# Nanobody mutations against a STAS/SEC14 domain-containing protein

The target is a STAS/SEC14 domain-containing protein from Flavobacteriaceae.

Target sequence: MISTFEFADNVAGILIKEDLTSEIMEQVHQLILEQVNFDEKINLYVEIEDGLHVSMPAFFKDVTFKFKNSAKFNKIAVVTNLDWFQNMMEIKDLLMEADVKSFTIENRLKAISWIAE

Starting nanobody sequence: EVQLVESGGGLVQPGRSLTLSCAASGFTYNIAIMGWYRQAPGKQRELVAAILLRVAGYADSVKGRFTISRDNAKNSIYLQMNSLRPEDTALYYCARKDLSRDEEDLDYWGQGTQVTVSS

In silico complex, binder last:
């Protein structure tokens, strides 16, 4: 299950509760694009439930999406215990202008505080 | 002239190793995902391993046995295939995706190199 929520005017939230195949990642990307503003960068909060699998094709599809859409985001918080997003953190500065941080699920409240600053 | 040229395929016995090479030439863009796909008879082409900068990923079926690496000085990527199994038999393709913020991504493919794992 993929859920969207809005907990501030300029913050889009996405909660992912299923394995990230290429098809599911594409659905996530379409939901994000629905929140993008023409005139103003948005902040993105993505939470990925513990114990889920991210396929290699899905990971590189996400890399491609973030590279192509980098100008649309101001801050991105990724809240997950999954190891795949540590790989993204190693290359984020080469792919995106946005401030990207990862948080463990235990530190969810720190992520919420940071994205709202 | 843009080219991807694979080499290193062949016939090997189960449990043995092979190294595939892919030499890239003619490319001018800095941000690209490079990788190895394979296609066995009657199956869809599948991504085996990919690399972007220093980050590599692998299909579950080859994780722990295959290693992708890059040599920027030779503009080449490699696939080290250890503990080969008959199910690894396939035509292996080098692929490159040049990323662009303003345009469609450009996909390039080599012609493929055959790997056959058989007694």
């Amino acid at each position: 299950m993929i859920s969207t929520f809005e907990f501030a005017d300029n913050v889009a939230g996405i909660l992912i509760k299923e394995d990230l195949t290429s098809e599911i990642m594409e659905q996530v990307h379409q939901l994000i694009l629905e929140q993008v503003n023409f005139d103003e960068k948005i902040n993105l909060y993505v939470e990925i439930e513990d114990g889920l699998h991210v396929s290699m094709p899905a990971f590189f599809k996400d890399v491609t999406f973030k590279f192509k859409n980098s100008a649309k985001f101001n801050k991105i918080a990724v809240v997950t215990n999954l190891d795949w997003f540590q790989n993204m953190m190693e290359i984020k500065d080469l792919l995106m202008e946005a401030d990207v941080k990862s948080f463990t699920i235990e530190n969810r409240l720190k992520a919420i505080s940071w994205i709202a600053e | 002239e843009v080219q991807l040229v694979e080499s290193g395929g062949g016939l090997v016995q189960p449990g043995r190793s092979l190294t595939l090479s892919c030499a890239a030439s003619g490319f001018t863009y800095n941000i690209a995902i490079m990788g190895w796909y394979r296609q066995a008879p009657g199956k869809q082409r599948e991504l085996v391993a990919a690399i972007l900068l220093r980050v590599a990923g692998y299909a579950d079926s080859v994780k722990g046995r295959f290693t992708i690496s890059r040599d920027n000085a030779k503009n080449s990527i490699y696939l080290q295939m250890n503990s080969l199994r008959p199910e690894d038999t396939a035509l292996y393709y080098c692929a490159r995706k040049d990323l662009s913020r303003d345009e469609e991504d450009l996909d390039y493919w080599g012609q493929g190199t055959q790997v056959t794992v058989s007694s």

All structures and binding outcomes described here are computed, not measured.

## 1. I31F and A50G

Carrying I31F and A50G, the binder forms a predicted interaction that roughly matches that of the starting sequence. In CDR1, Ile31 rests against target Phe67, and the larger phenylalanine also reaches target Leu95. In CDR2, glycine gives up the methyl group that Ala50 sets against target Phe60. The gain and loss may cancel. The starting sequence remains the template, meaning the best design so far, on which the next mutations are made.

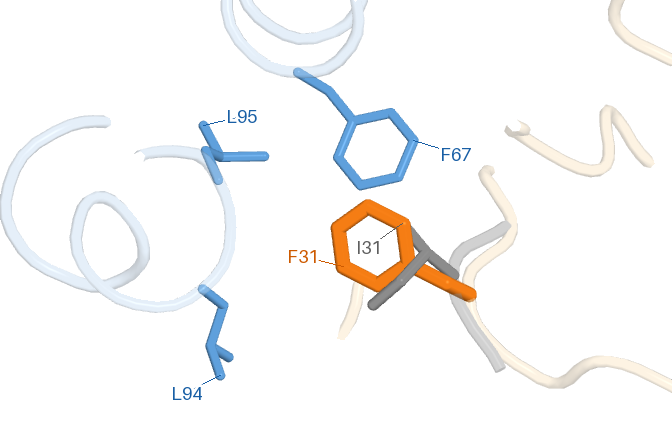
I31F beside target Phe67, Leu94 and Leu95, with the old side chain in gray, the new one in orange and target residues in blue. Dashes in these pictures mark polar contacts in a single prediction; some don't hold up in repeat predictions, and the text doesn't count them.

## 2. S100R, E103Y and D105G

The combination of S100R, E103Y and D105G is predicted to preserve the template's affinity. All three CDR3 positions originally engage target Lys68, Ser100 and Glu103 through backbone hydrogen bonds and Asp105 through a salt bridge. These bonds disappear, as does the packing of binder Ile31 against target Phe67. Binder Glu104 forms a new salt bridge to the same lysine, which may compensate. The template is unchanged.

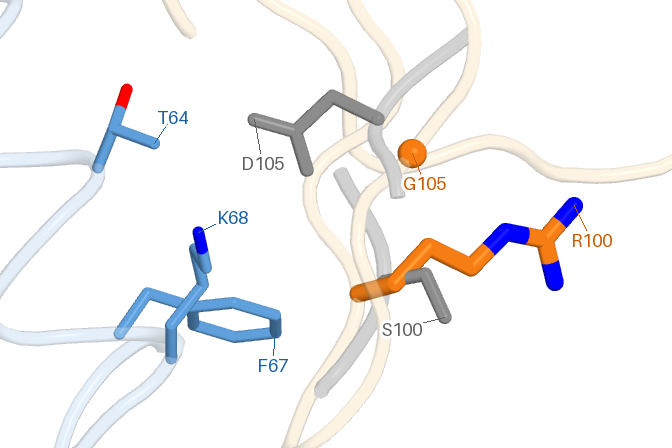
S100R and D105G with target Thr64, Phe67 and Lys68.

## 3. D105N

The D105N variant is expected to bind about as strongly as the template. Asparagine keeps the size of aspartate without its charge, and the position loses its salt bridge and packing with target Lys68. The backbone hydrogen bond from binder Ser100 to that lysine also goes. These interactions seem to add little, perhaps because water competes for them. The mutation is not kept.

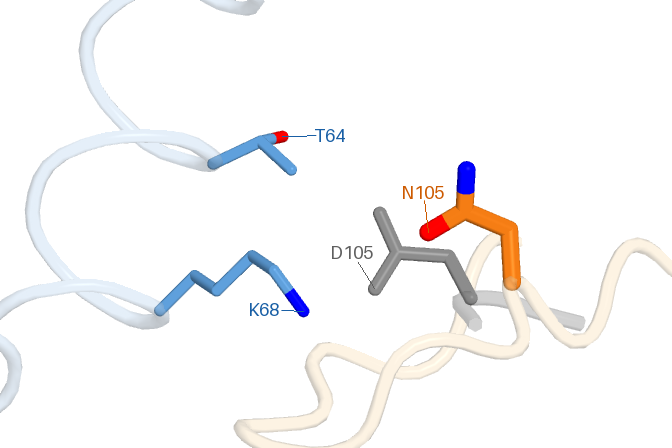
D105N near target Thr64 and Lys68.

## 4. I31Q, V55F and A59E

With I31Q, V55F and A59E, the modelled interaction is far weaker than the template's, and the design is dropped. No reliable structure emerges, so only the old contacts offer clues. Glutamine puts a polar group beside target Phe67, and glutamate adds charge near target Met56. Phenylalanine may be too large for the space that binder Val55 fills among target Phe59, Asn87 and Ile91. Any of the three could be responsible.

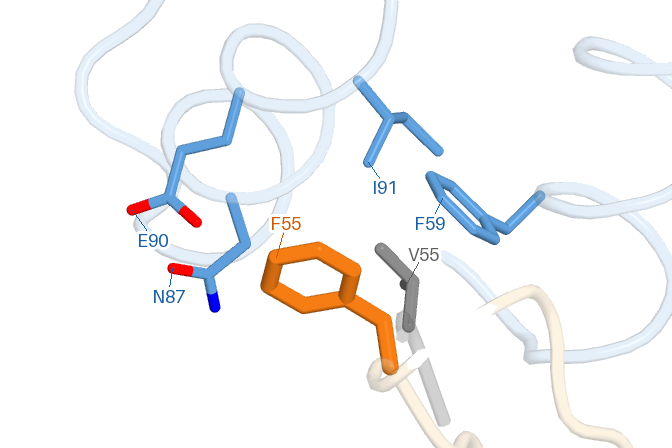
V55F with target Phe59, Asn87, Glu90 and Ile91.

## 5. Y58M

Y58M, compared with the template, is predicted to enhance affinity for the target. This CDR2 position trades an aromatic ring and hydroxyl for a flexible, nonpolar chain. Both residues only graze target Met56, so the contacts do not explain the gain. This design becomes the template.

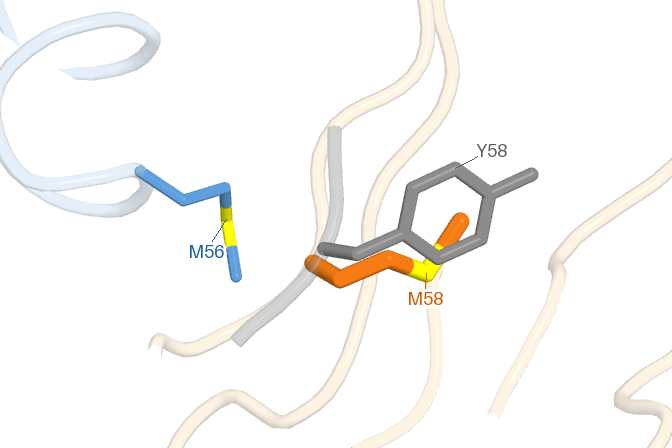
Y58M next to target Met56.

## 6. R101K

The R101K variant is predicted to bind about as strongly as the template. In CDR3, Arg101 lies against target Phe67 and hydrogen bonds to its backbone and to target Ser70. Lysine retains the packing and positive charge but loses the hydrogen bonds, suggesting that a long basic side chain suffices in this setting. The template keeps arginine.

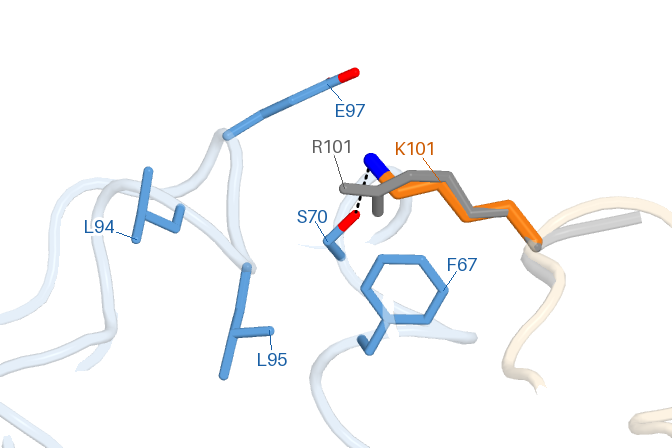
R101K with target Phe67, Ser70, Leu94, Leu95 and Glu97.

## 7. L52I

Carrying L52I, the binder forms a computed interaction on a par with the template's. Leu52 in CDR2 sits loosely beside target Phe60, Val63 and Ile91, whereas isoleucine, which branches nearer the backbone, settles against the first two. The closer fit brings no clear benefit, so either aliphatic residue appears to suit this nonpolar patch. Leucine stays.

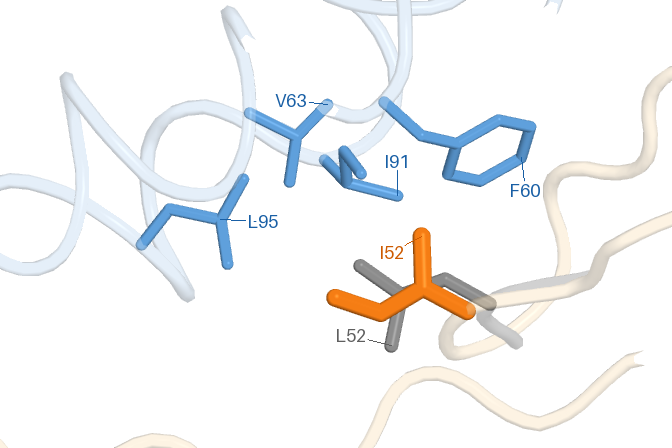
L52I among target Phe60, Val63, Ile91 and Leu95.

## 8. M58Y, D105N and D107L

Together, M58Y, D105N and D107L are predicted to reduce affinity relative to the template. The restored tyrosine still only brushes target Met56, and CDR3 position 107 has no lasting target contact in either form. Target Lys68 loses its salt bridge to binder Asp105 and its backbone hydrogen bonds with binder Ser100 and Glu103. Since D105N was neutral in design 3, undoing Y58M is a plausible cause, though D107L may contribute. None is carried forward.

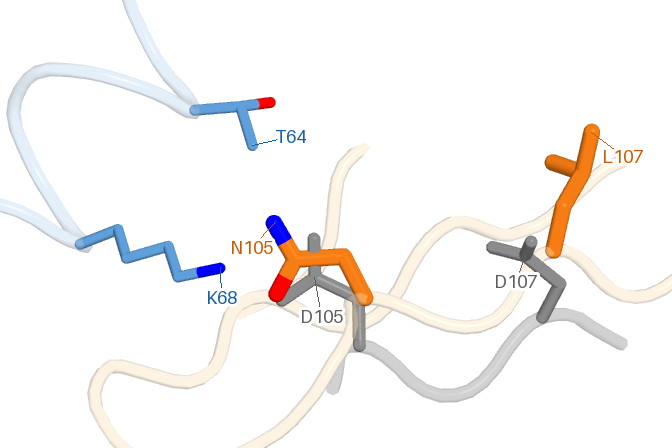
D105N and D107L with target Thr64 and Lys68.

## 9. D105W

The D105W variant is expected to bind far less strongly than the template and is discarded. Tryptophan cannot reproduce the aspartate's salt bridge to target Lys68, and the binder can no longer be placed with confidence. Asparagine and glycine also remove that charge and were tolerated in designs 3 and 2, so the likelier problem is the bulky indole ring crowding CDR3 or the target.

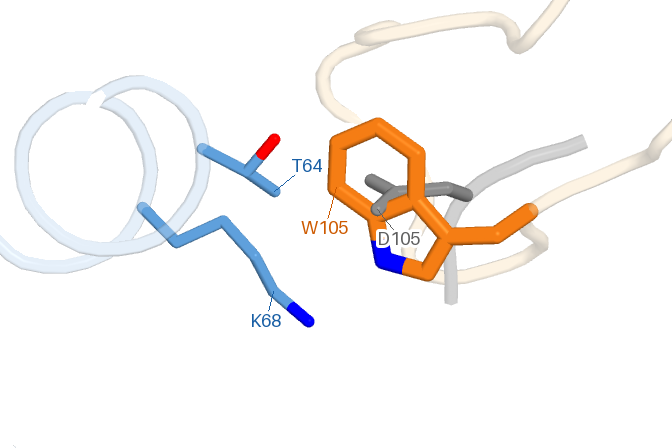
D105W beside target Thr64 and Lys68.

## 10. L53D and D105N

With L53D and D105N, the binder forms a predicted interaction stronger than the template's. In CDR2, Leu53 contacts target Ile91 and Leu94, while aspartate keeps only the latter. Binder positions 105 and 100 again lose their bonds to target Lys68. These losses do not account for the improvement. The neutral result of D105N points toward L53D, but that test used an earlier template and L53D is not tested alone. Both mutations join Y58M in the template.

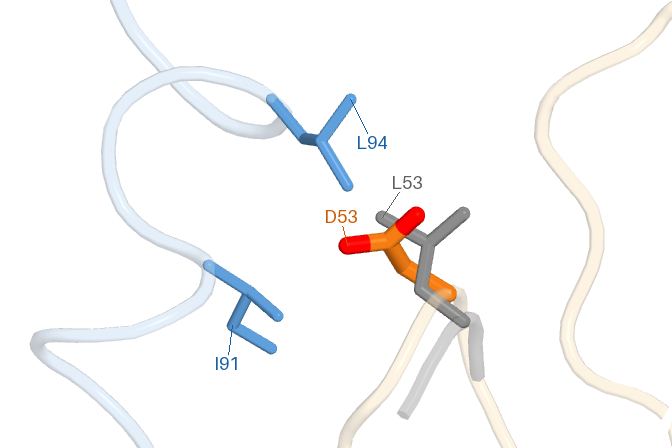
L53D with target Ile91 and Leu94.

## 11. R54T, K97L and E104D

The combination of R54T, K97L and E104D is predicted to lower affinity, so the template stands. Arg54 in CDR2 leans on target Glu90 and hydrogen bonds to its backbone, while the shorter threonine hardly reaches it. In CDR3, Leu97 gains packing against target Thr64, and position 104 stays at the fringe of target Lys68. Binder Arg101 also loses its hold on target Phe67 and Ser70, so a shift in CDR3 may contribute.

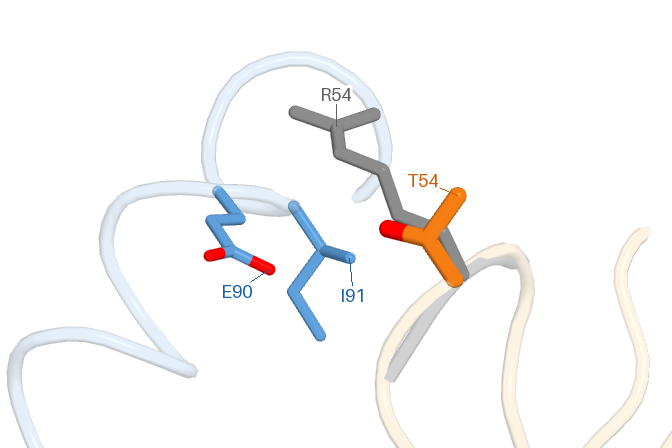
R54T near target Glu90 and Ile91.

## 12. K97D and L99P

The variant with K97D and L99P is predicted to bind far less strongly, and no dependable bound structure is found. In the template's CDR3, Lys97 skims target Thr64, and Leu99 fits against target Thr64 and Phe67. Aspartate reverses the charge of the first, while proline shortens the second and constrains its backbone. Either could disturb the loop, and neither is kept.

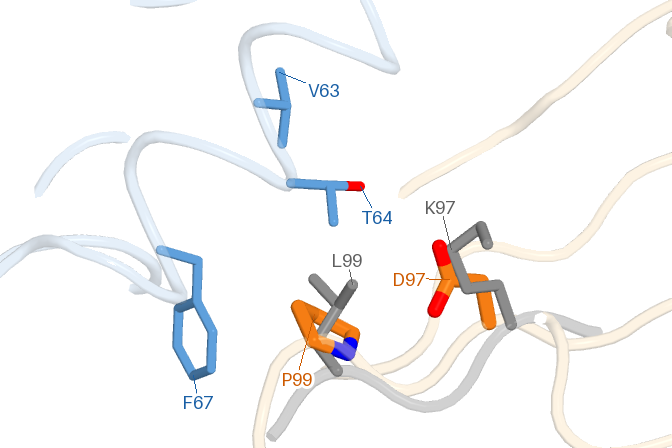
L99P and K97D with target Val63, Thr64 and Phe67.

## 13. K97L and R101K

Carrying K97L and R101K, the binder forms a weaker modelled interaction than the template, which is retained. Leu97 finds no stable target contact. Lysine at binder position 101 gives up the arginine's packing against target Phe67 and its hydrogen bonds to target Phe67, Ser70 and Leu95. Binder Glu103 also loses its backbone bond to target Lys68. R101K was neutral on an earlier template, which casts suspicion on K97L or the pairing.

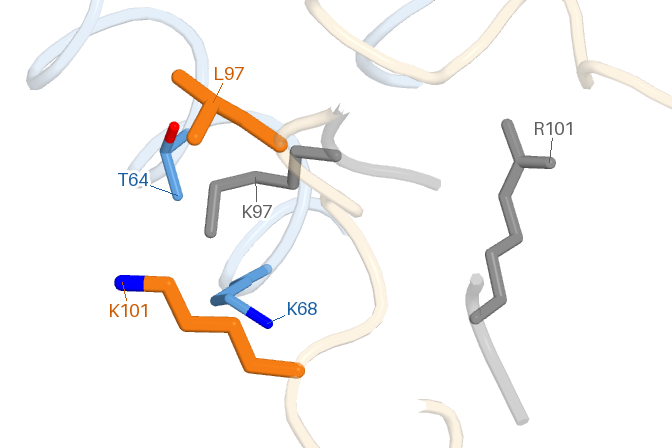
R101K and K97L near target Thr64 and Lys68, with the old binder laid onto the new pose.

## 14. G57F

G57F, compared with the template, is predicted to reduce affinity. Gly57 in CDR2 has only glancing contact with target Met56 and Phe60, whereas phenylalanine presses against both and reaches target Phe59 and Asn87. The added contacts do not explain the decline. The ring may crowd the interface, or the loop may need a backbone shape that favors glycine. The template keeps Gly57.

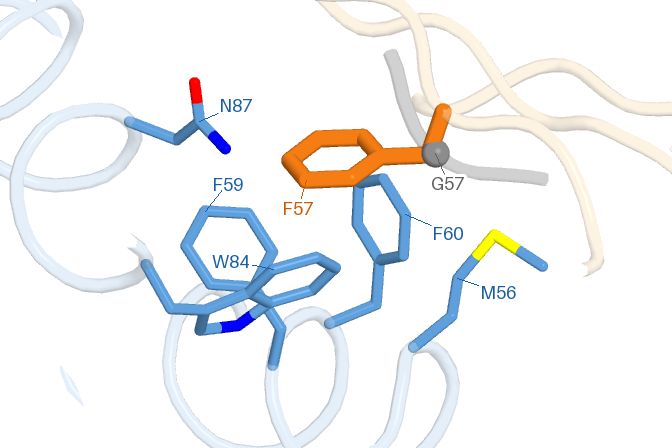
G57F among target Met56, Phe59, Phe60, Trp84 and Asn87.

## 15. L52F and L99Y

The variant with L52F and L99Y is expected to bind far less strongly and is set aside. Its position on the target is uncertain. In the template, binder Leu52 lies lightly against target Phe60, Val63, Ile91 and Leu95, and binder Leu99 sits against target Thr64 and Phe67. Rigid aromatic rings may not fit where these leucines do, although the two effects cannot be separated.

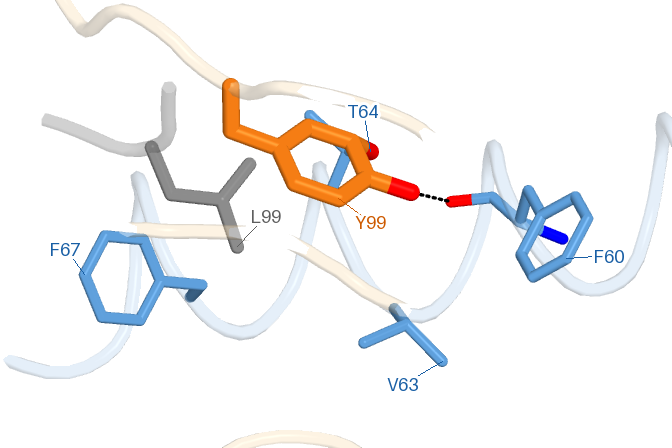
L99Y with target Phe60, Val63, Thr64 and Phe67.

## 16. R54T, E104D and D107L

With R54T, E104D and D107L, the computed interaction is far weaker than the template's, and no trustworthy complex results. Of the original binder residues, Arg54 bonds to target Glu90, Glu104 only grazes target Lys68, and Asp107 has no stable target partner. This design differs from design 11 by carrying D107L in place of K97L, hinting that Asp107 supports the shape of CDR3. The template is unchanged.

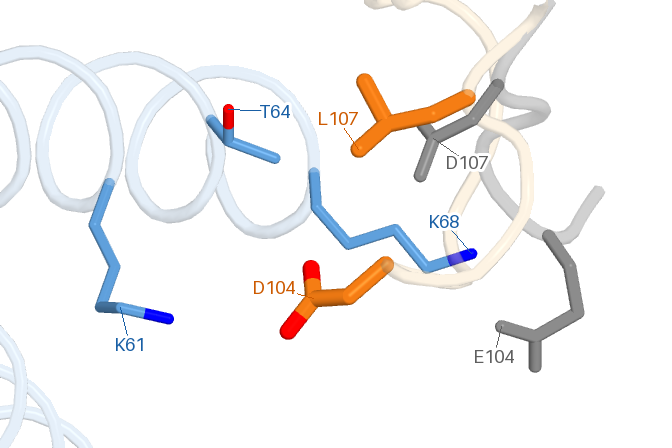
E104D and D107L near target Lys61, Thr64 and Lys68, with the variant laid onto the earlier design's pose.

## 17. L99Q

L99Q is predicted to reduce affinity sharply relative to the template. Binder Leu99 offers a branched, nonpolar surface to target Thr64 and Phe67, and with glutamine the binding arrangement becomes uncertain. Burying a polar amide against the aromatic ring is probably costly. This single mutation shows that the position is sensitive, consistent with designs 12 and 15, and leucine stays.

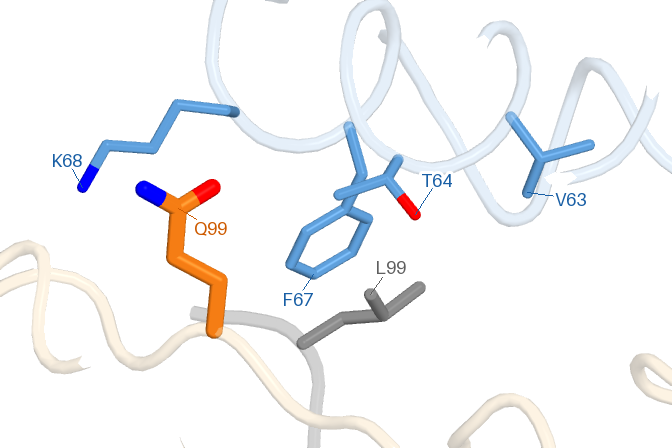
L99Q beside target Val63, Thr64, Phe67 and Lys68, with the variant laid onto the earlier design's pose.

## 18. I33L

The I33L variant is expected to bind far less strongly than the template. Both isomers contact target Phe60 from CDR1. Elsewhere, binder Leu52 gains packing against target Ile91, and binder Arg101 loses its hydrogen bond to the backbone of target Phe67. These modest shifts do not explain so large a drop, though isoleucine's branching may help position the neighboring loops. Ile33 is retained.

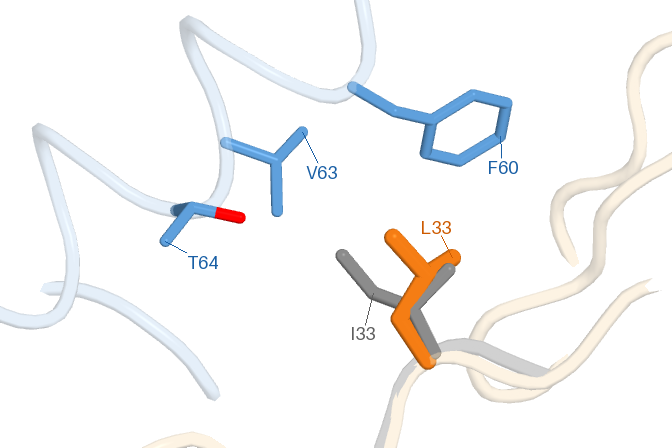
I33L with target Phe60, Val63 and Thr64.

## 19. R54T, D98R and E104D

Carrying R54T, D98R and E104D, the binder forms a predicted interaction stronger than the template's, and all three mutations are kept. Binder Thr54 hydrogen bonds to target Glu90, replacing the arginine's packing and backbone bond. In CDR3, position 104 still only brushes target Lys68, and position 98 has no lasting target contact before or after.

R54T and E104D also appear in the poorer designs 11 and 16, so the accompanying mutation seems decisive. D98R may act through loop shape or charge, but the shared pair could also be helpful once free of K97L or D107L.

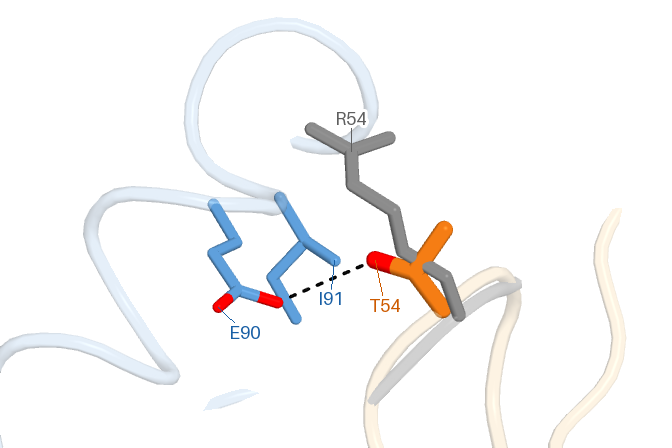
R54T beside target Glu90 and Ile91.

## Final design

Design 19 is the best overall, carrying L53D, R54T, Y58M, D98R, E104D and D105N. It is predicted to bind far better than the starting nanobody, with moderate confidence in the modelled interface.

Final sequence: EVQLVESGGGLVQPGRSLTLSCAASGFTYNIAIMGWYRQAPGKQRELVAAILDTVAGMADSVKGRFTISRDNAKNSIYLQMNSLRPEDTALYYCARKRLSRDEDNLDYWGQGTQVTVSS

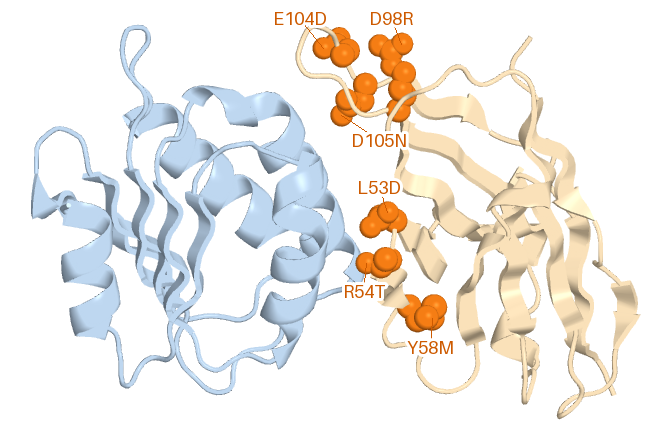
The final complex, with the target in pale blue, the binder in pale orange and side chains that differ from the start as orange spheres.

## What this target wants from a binder

The predictions favor closely fitted aliphatic side chains against the target's nonpolar helical surface. The clearest cases are binder Ile33 on target Phe60, where even leucine fares badly, and binder Leu99 on target Thr64 and Phe67. Binder Ile31, Leu47, Ala50 and Val55 extend this surface. Methionine is preferred to tyrosine at binder position 58, despite minimal contact.

Polar residues complete the interface. Binder Thr54 bonds to target Glu90, binder Asp60 to target His53, and binder Arg101 to target Phe67, Ser70 and Leu95, though lysine can serve there in at least one setting. The salt bridge from binder position 105 to target Lys68 appears dispensable if the replacement is small. Binder Asp53, Thr54, Arg98 and Asp104 are supported only in combinations.

The predictions argue against bulky rings at binder positions 57 and 105 and against glutamine at 99. Designs with aromatics at 52, 55 or 99, proline at 99, or replacements for Lys97 or Asp107 also fare poorly, although those mutations are never isolated. Overall, the predictions favor preserving the shape of the nonpolar core over enlarging side chains to add contacts.